# Fitting a helical minibinder to a Cupriavidus cupin

A surface that mixes nonpolar side chains, charges and exposed backbone poses a chemical problem: a binder must cover the greasy parts while repaying the polar groups for the water they lose. Here that surface belonged to a cupin from Cupriavidus, and the binder was a 75-residue helical miniprotein.

Target sequence: MPPRRSAPAHDARTEGVFSRVDAMTLEDCPIEPDWVRAGQPHARAATHAMARDGLASTHLWECSAGAFAWRFSVEETVLILDGEVRVTSPGGQVRTLRAGDVGHFPAHTTWLWEVDGHVRKIAFCRREVPWPLRLATRALDRLLERARALRPAGGAWRRAGGDAGMSSAP

Starting binder: MTYEEKKELFWIGVTAYFQYVMERLRELERSGESDSEEAKELRAKKSILQRLFFKVNEQGKFTPEMVEEFLEVLR

Folding the sequences together gives this model.
């Protein structure tokens, strides 16, 4: 008996996208040859999802043994799932990331990555807003700053409902 | 247009089409059409688009060869 055809209203905008990391289909994603420093690292990747504006994305990535200078064009937060990698920052600080470790790599930085055997990670990538939109957000920020300057000083009125002035705990 | 402006436009185009292809493929799979000719064509396009997206978005790469590949995918 063929399955009943569900309504094709399965829109990722409302229903989300779900994957198991061990079931995603990885495809070759060669590292730029100019970035390679040692060995023959073989990278593979799969895109899980992209934000609707395209400025953020989530990827599964893996790489075999080798060393390369990764030039981050976007900021990237990684969770290591398996294996390990030694990373060297632009300032020369060295850290080894293993399964369970979370790291954040700023955009426009170059890091040496050294993989002794294998590494697999989930990456959360965030791109800057495009230059025309950056100009608009700067203009809006100036307008909001002017609006704040025209209001009485004195904090947040303790926010609605007696909310204790929230501390921003990043 | 400057090089950076052309790169931004390329990124926009690749990103938008890649998103479309991924969503359309998910729709075809959910409706039981994974073996359709459309699904097969879209999987081939997806492979190329993913690579182009990684190059431009992750590695900051933008070359005339990448533009040619993207135009080929759009056919």
């Amino acid at each position: 008996m063929p399955p009943r055809r569900s309504a094709p209203a399965h829109d990722a905008r409302t229903e989300g996208v779900f994957s198991r990391v061990d079931a995603m289909t990885l495809e070759d994603c060669p590292i730029e040859p100019d970035w390679v420093r040692a060995g023959q690292p073989h990278a593979r990747a799969a895109t899980h999802a992209m934000a609707r504006d395209g400025l953020a994305s989530t990827h599964l990535w893996e790489c075999s043994a080798g060393a390369f200078a990764w030039r981050f064009s976007v900021e990237e937060t990684v969770l290591i799932l398996d294996g390990e990698v030694r990373v060297t920052s632009p300032g020369g600080q060295v850290r080894t990331l293993r399964a369970g470790d979370v790291g954040h790599f700023p955009a426009h930085t170059t890091w040496l990555w050294e993989v002794d055997g294998h590494v697999r990670k989930i990456a959360f990538c965030r791109r800057e807003v495009p230059w025309p939109l950056r100009l608009a957000t700067r203009a809006l920020d100036r307008l909001l700053e002017r609006a704040r300057a025209l209001r009485p000083a004195g904090g947040a009125w303790r926010r609605a409902g007696g909310d204790a002035g929230m501390s921003s705990a990043p | 247009m400057t090089y950076e402006e052309k790169k931004e436009l390329f990124w926009i185009g690749v990103t938008a089409y890649f998103q479309y292809v991924m969503e359309r493929l998910r729709e075809l799979e959910r409706s039981g059409e994974s073996d359709s000719e459309e699904a097969k064509e879209l999987r081939a396009k997806k492979s190329i688009l993913q690579r182009l997206f990684f190059k431009v978005n992750e590695q900051g790469k933008f070359t005339p060869e990448m533009v040619e590949e993207f135009l080929e995918v759009l056919r």

All structures and binding outcomes were computed, and none was measured. Each design was made from and compared with the parent, the best binder up to that point. Target residues are labelled as such; all others are the binder's.

## R30Q + Q59T

R30 hydrogen-bonded to the backbone of target H10, and Q59 lay against target W35 and W70. Predicted affinity stayed about level, and the parent was kept. Q30 touched target H10 without the bond, while T59 met target E32 and W35, suggesting some tolerance at both positions.

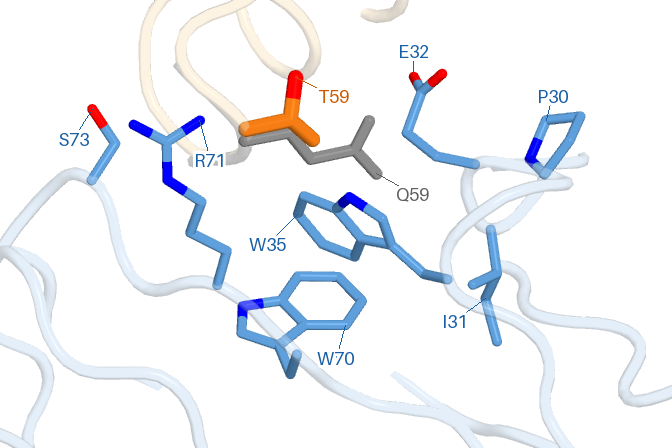
Q59T near target E32, W35 and W70, with the old side chain gray, the new one orange and target residues blue. Only one of the repeated predictions is pictured each time, with dashes for its possible hydrogen bonds; the text follows the consensus of the predictions, so the two can differ.

## M22F + Q50N + F54H

M22 touched target T47 and M50, Q50 hydrogen-bonded to the target backbone at A45 and T47, and F54 covered target C29, A45 and H59. With these substitutions in place, predicted binding was weaker than the parent's. No reliable pose emerged. The shorter asparagine may have fallen short of the backbone, but its effect was not isolated.

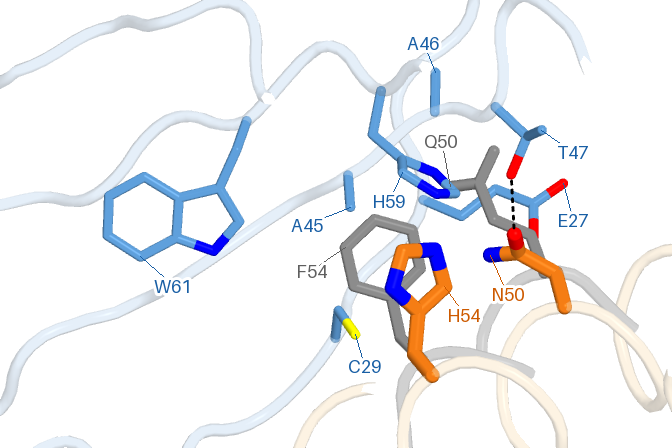
F54H and Q50N beside target C29, A45, T47 and H59.

## Q50R + K61R

Q50 bonded to the target backbone, and K61 formed a salt bridge with target E32. Once both became arginine, the binder was expected to grip about as tightly as the parent, which was retained. R50 paired with target E27, and R61 with target E32 and D34. The new salt bridges may have offset the lost backbone bonds.

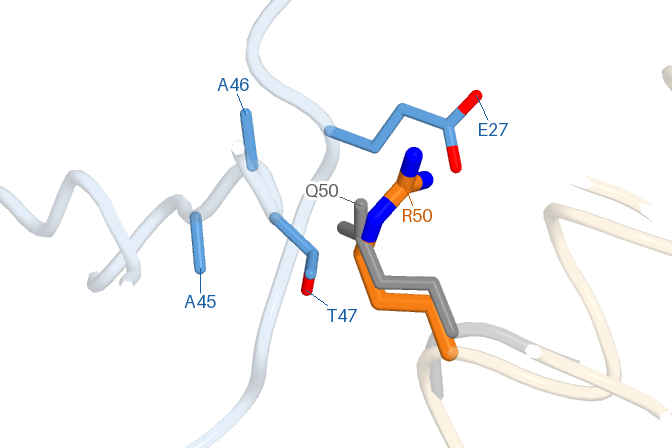
Q50R with target E27, A45, A46 and T47.

## R26V + S47R

R26 rested on target V17, and S47 hydrogen-bonded to target E27. The pair was unfavorable for predicted binding. The binder's placement became uncertain, so contacts could not explain the loss.

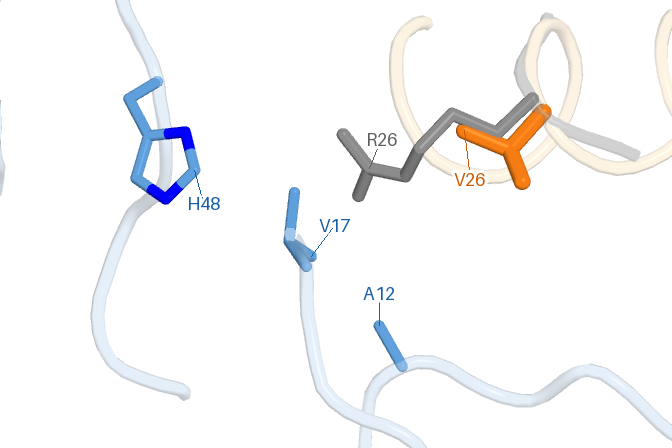
R26V, overlaid on the parent's pose, near target A12, V17 and H48.

## R26L + F54W + N57A

R26 touched target V17, F54 sat against target C29, A45 and H59, and the N57 backbone bonded to target S73. With these substitutions, the modelled hold loosened greatly. No dependable pose remained, though crowding by the larger tryptophan was one possible cause.

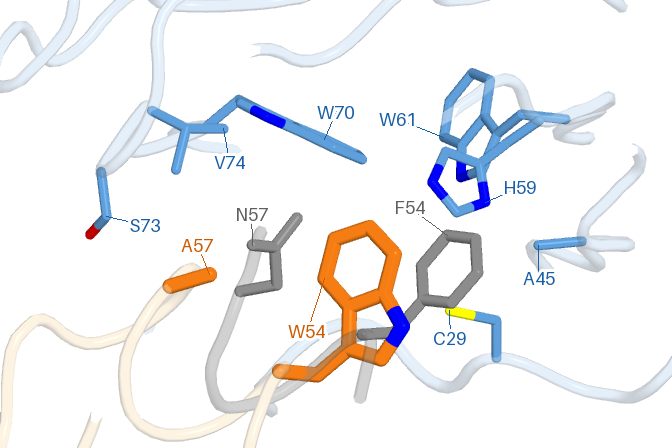
F54W and N57A among target C29, H59, W70 and S73.

## E8N + F18I + E27Q

E8 formed a salt bridge with target R127, F18 covered target T47 and M50, and binder E27 had no steady partner. The design showed a large loss of predicted affinity and could not be placed reliably. Exchanging a flat ring for branched isoleucine may have disturbed packing, although the substitutions were not separated.

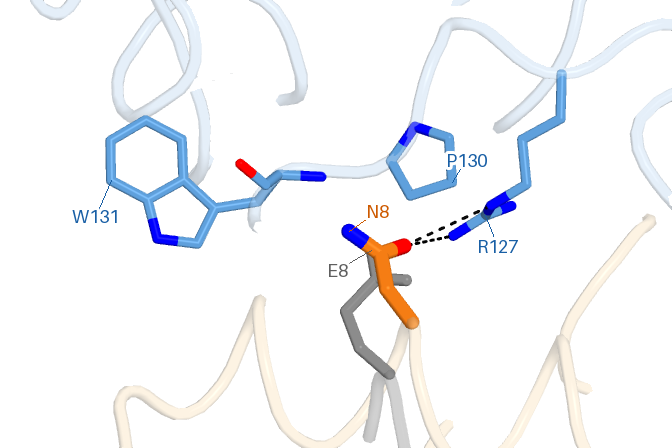
E8N near target R127, P130 and W131.

## F18M + F53L + F54W

F18 and F53 both met target M50, while F53 and F54 shared target H59. With all three replaced, computed binding was far weaker than the parent's. The pose was unresolved; reshaping so much nonpolar surface at once plausibly spoiled the fit.

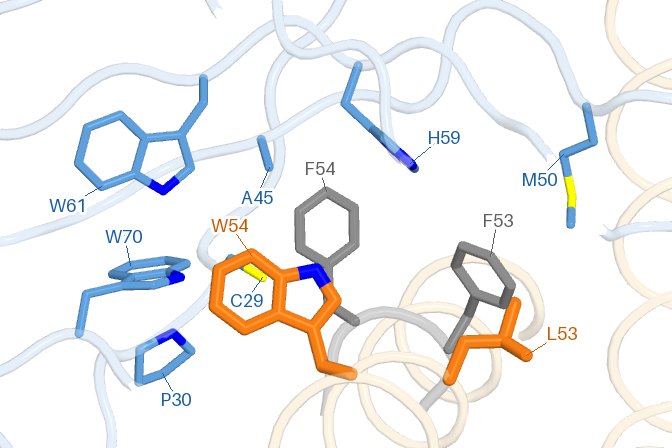
F54W and F53L beside target C29, M50, H59 and W61.

## T15L + F53Y

T15 lay against target M50 and G54, and F53 against target M50, S57 and H59. Once both were substituted, the binder was predicted to grip far more loosely. There was no trustworthy pose to inspect, but leucine may have been too bulky for threonine's place.

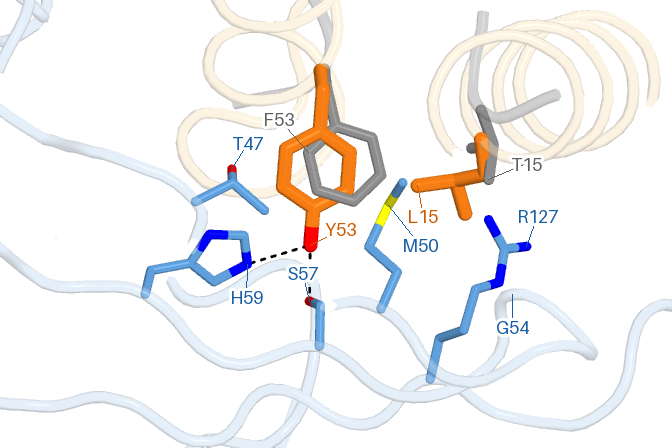
F53Y and T15L with target M50, G54, S57 and H59.

## F53Y + E58N

F53 contacted target M50, S57 and H59. E58 touched target C125 and bonded through its backbone to target S73, but sat near the like charge of target E76. This pair was favorable for predicted binding and became the parent.

Y53 kept the ring's contacts and added a hydrogen bond to target S57, while N58 only grazed its neighbors. Elsewhere, R30 gained a bond to the backbone of target G16, and N57 lost its bond to target S73. Relief of repulsion, the new hydroxyl or both may have helped. Since tyrosine fitted here, T15L looked the likelier cause of the preceding loss.

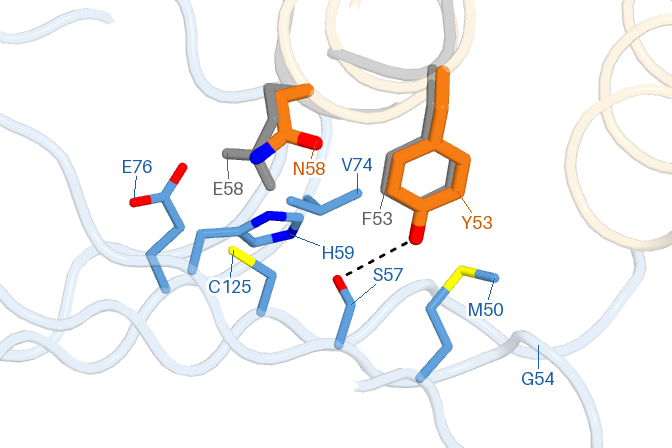
E58N and F53Y near target S57, H59, E76 and C125.

## E8Q + E23D + F54L

In the new parent, E8 paired with target R127, E23 touched target R13, and F54 met target C29, W61 and W70. With these substitutions, the modelled hold tightened, and all three were carried forward.

Q8 hydrogen-bonded to target R127, D23 formed a salt bridge with target R52, and L54 settled against target C29 and H59. K55 also gained a bond to the backbone of target P30 and a salt bridge with target E32. The smaller leucine may have let the helix seat better, though the new charge pairs could matter as much.

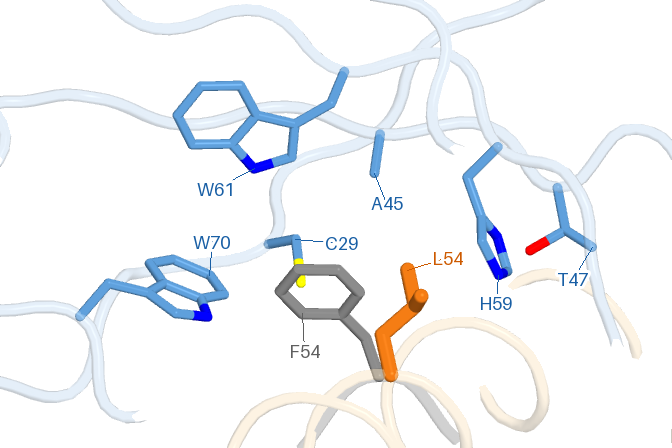
F54L among target C29, H59, W61 and W70.

## W11R + S31A + Q50V

W11 lay on target G54 and R127, S31 brushed target H10, and Q50 bonded to the target backbone at A45 and T47. Predicted affinity fell sharply. R11 touched target R127 despite their like charges, A31 had no steady contact, and V50 touched only target T47. Valine's side chain cannot hydrogen-bond, which offered one plausible explanation.

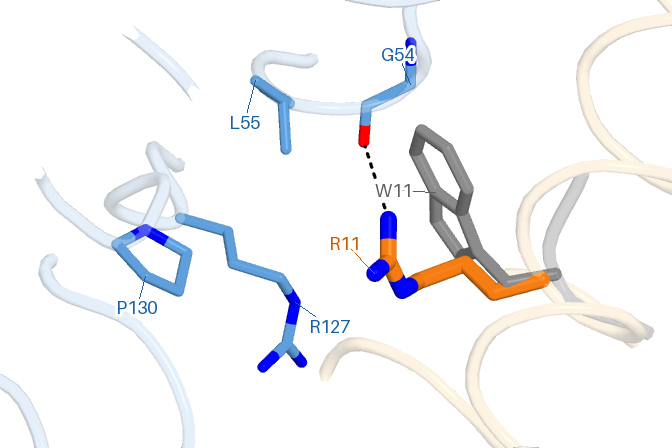
W11R beside target G54, L55 and R127.

## F18L + Q59M

F18 spanned target T47 and M50. Q59 bonded to the target backbone at P30 and E32 while resting against target W35 and W70. With both substitutions in place, predicted binding was much weaker. L18 kept only target M50, and M59 kept the tryptophans but lost the bonds. M22 also slipped off target M50. Reduced packing and the missing amide may both have contributed.

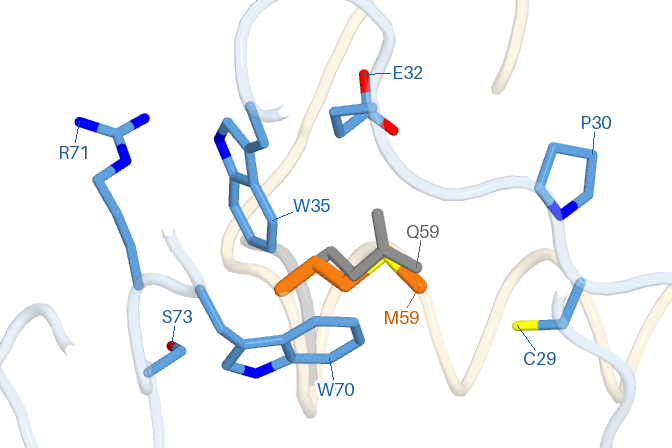
Q59M near target P30, E32, W35 and W70.

## F18E + K61D

F18 covered target T47 and M50, and K61 paired with target E32. Once both were acidic, the binder was expected to grip far more loosely. No pose was reliable, but chemistry suggested two penalties: a carboxylate against methionine, and another facing glutamate.

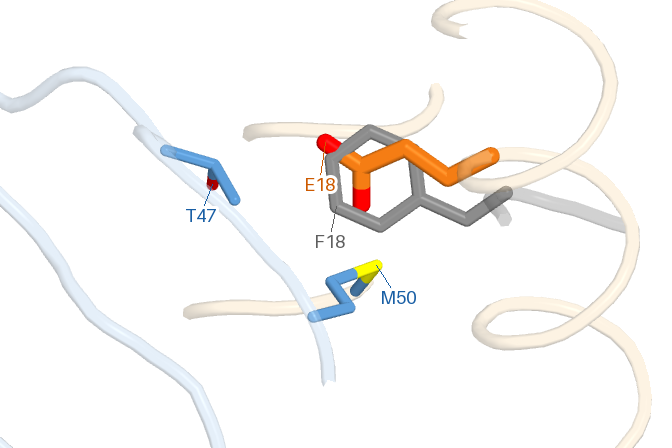
F18E with target T47 and M50.

## W11R + R30M + Y53F

W11 touched target G54 and R127, R30 touched target H10 and bonded to the backbone of target G16, and Y53 bonded to target S57. The combination was favorable for computed binding and became the parent.

M30 lay against target H10 and E15, bonding to the histidine through its own backbone, while R26 took over the bond to target G16. F53 kept the ring's packing, and R11 again sat by target R127. A better fit along the target's N-terminal stretch may have outweighed that repulsion. The result also suggested that the tyrosine hydroxyl was dispensable, and that W11R alone was unlikely to explain the earlier loss.

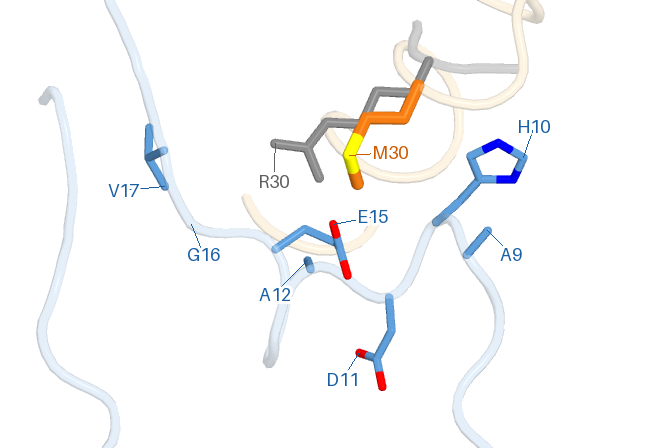
R30M beside target H10, E15 and G16.

## Q8E + F18Y + Q50V

Q8 now only skimmed target R127, F18 covered target T47 and M50, and Q50 retained its backbone partners. With these substitutions, the predicted hold loosened greatly. E8 found no steady partner, Y18 touched only target M50, and V50 only target T47. Q19 and M22 also lost target M50, suggesting a disturbance across the central patch.

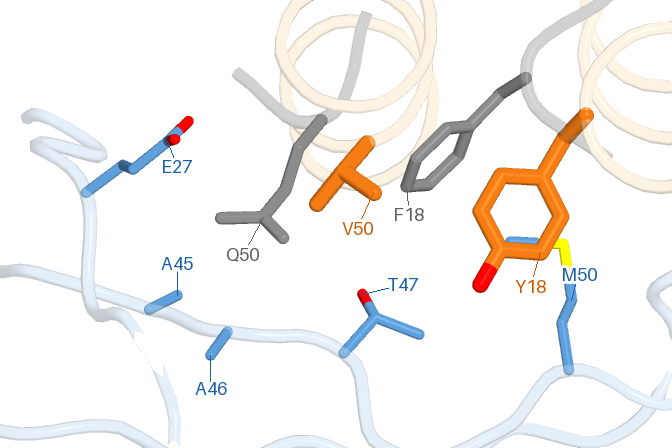
Q50V and F18Y near target A45, T47 and M50.

## K40E + K46R + Q50V

Neither lysine had steady target contact, whereas Q50 bonded to the target backbone at A45 and T47. The design suffered a large loss of predicted affinity. E40 and R46 stayed out of contact, V50 merely touched target T47, and Q19 and M22 again lost packing. As the only substitution in contact with the target, Q50V was the likeliest cause.

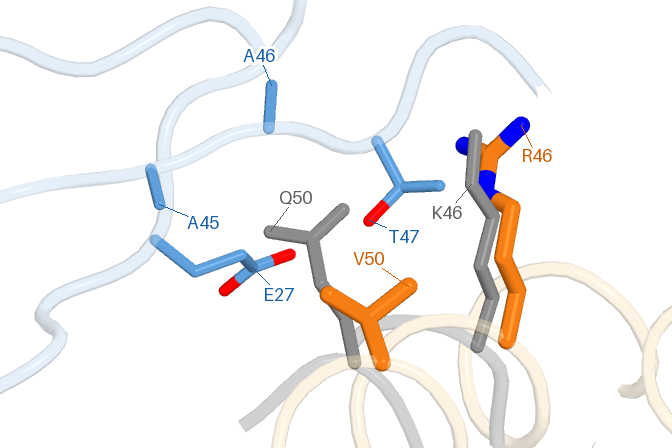
Q50V and K46R with target E27, A45, A46 and T47.

## F10Y + Q50V + P64E

F10 and P64 had no lasting target contacts, while Q50 held the target's strand backbone. With these substitutions in place, modelled binding was far weaker. Y10 and E64 remained without partners, V50 lacked the hydrogen bonds, and T15, F18 and Q19 each lost packing. The recurrence with different companions suggested that the glutamine helped seat the neighboring helix too.

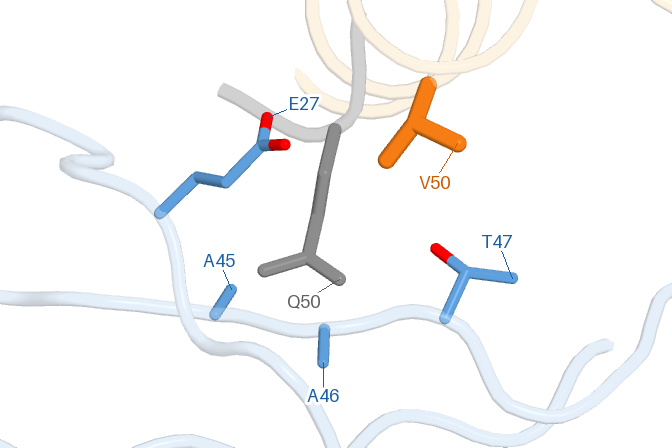
Q50V beside target A45, A46 and T47.

## Q50Y + L54V + K61Y

Q50 bonded to target A45 and T47, L54 touched target C29 and H59, and K61 paired with target E32. Once these were substituted, the binder was predicted to grip much more loosely. Y50 lay against target C29 and A45 without hydrogen bonds, V54 made no steady contact, and Y61 touched target E32 with no salt bridge. Any of these losses could have contributed.

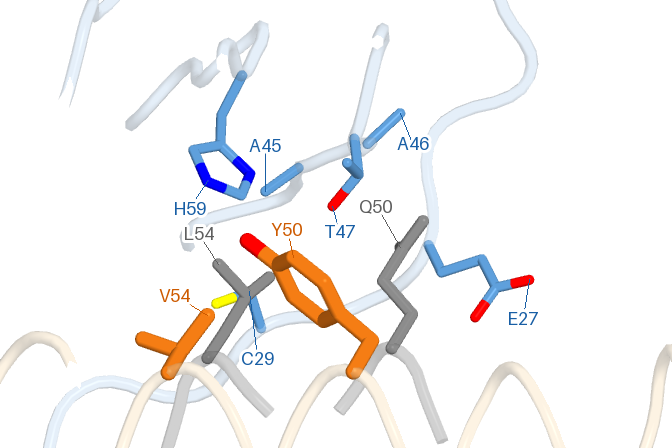
Q50Y and L54V among target C29, A45, T47 and H59.

## What this target wants from a binder

The best design came from W11R + R30M + Y53F and was predicted to bind far better than the start, with a confidently modelled interface. Position 53 had returned to phenylalanine, leaving E8Q + W11R + E23D + R30M + F54L + E58N.

Final binder: MTYEEKKQLFRIGVTAYFQYVMDRLRELEMSGESDSEEAKELRAKKSILQRLFLKVNNQGKFTPEMVEEFLEVLR

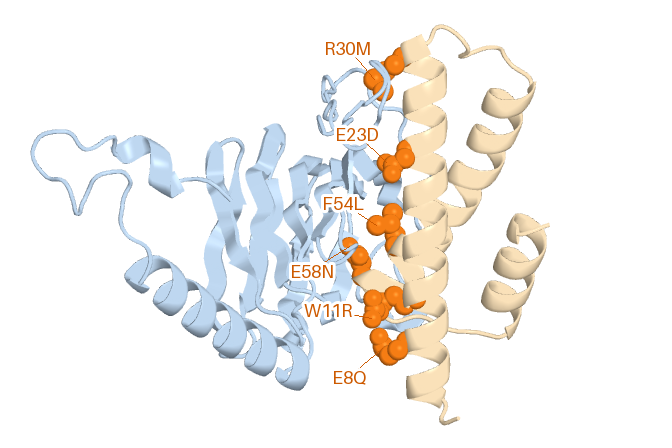
The final complex, with the target pale blue, the binder pale orange and side chains that differ from the start as orange spheres.

The predictions favored close packing around target M50, supplied by T15, F18, Q19, M22 and F53. Position 53 accepted phenylalanine or tyrosine, and leucine suited position 54, beside target C29 and H59. Every design that replaced F18 fared far worse, although each carried other substitutions.

Around that patch, they favored glutamine at position 50 to bond with exposed target backbone; arginine there broke even alongside K61R. Q59 made similar bonds, though threonine was tolerated early on. The favored design also set D23 against target R52, K55 and K61 against target E32, a neutral residue at position 58, and R26 and M30 along the target's N-terminal stretch.

The predictions argued most consistently against valine at position 50, and more tentatively against leucine at 15, tryptophan or valine at 54, aliphatic replacements for R26, and acids at 18 or 61. Because substitutions always came in groups, each of these preferences remained an inference.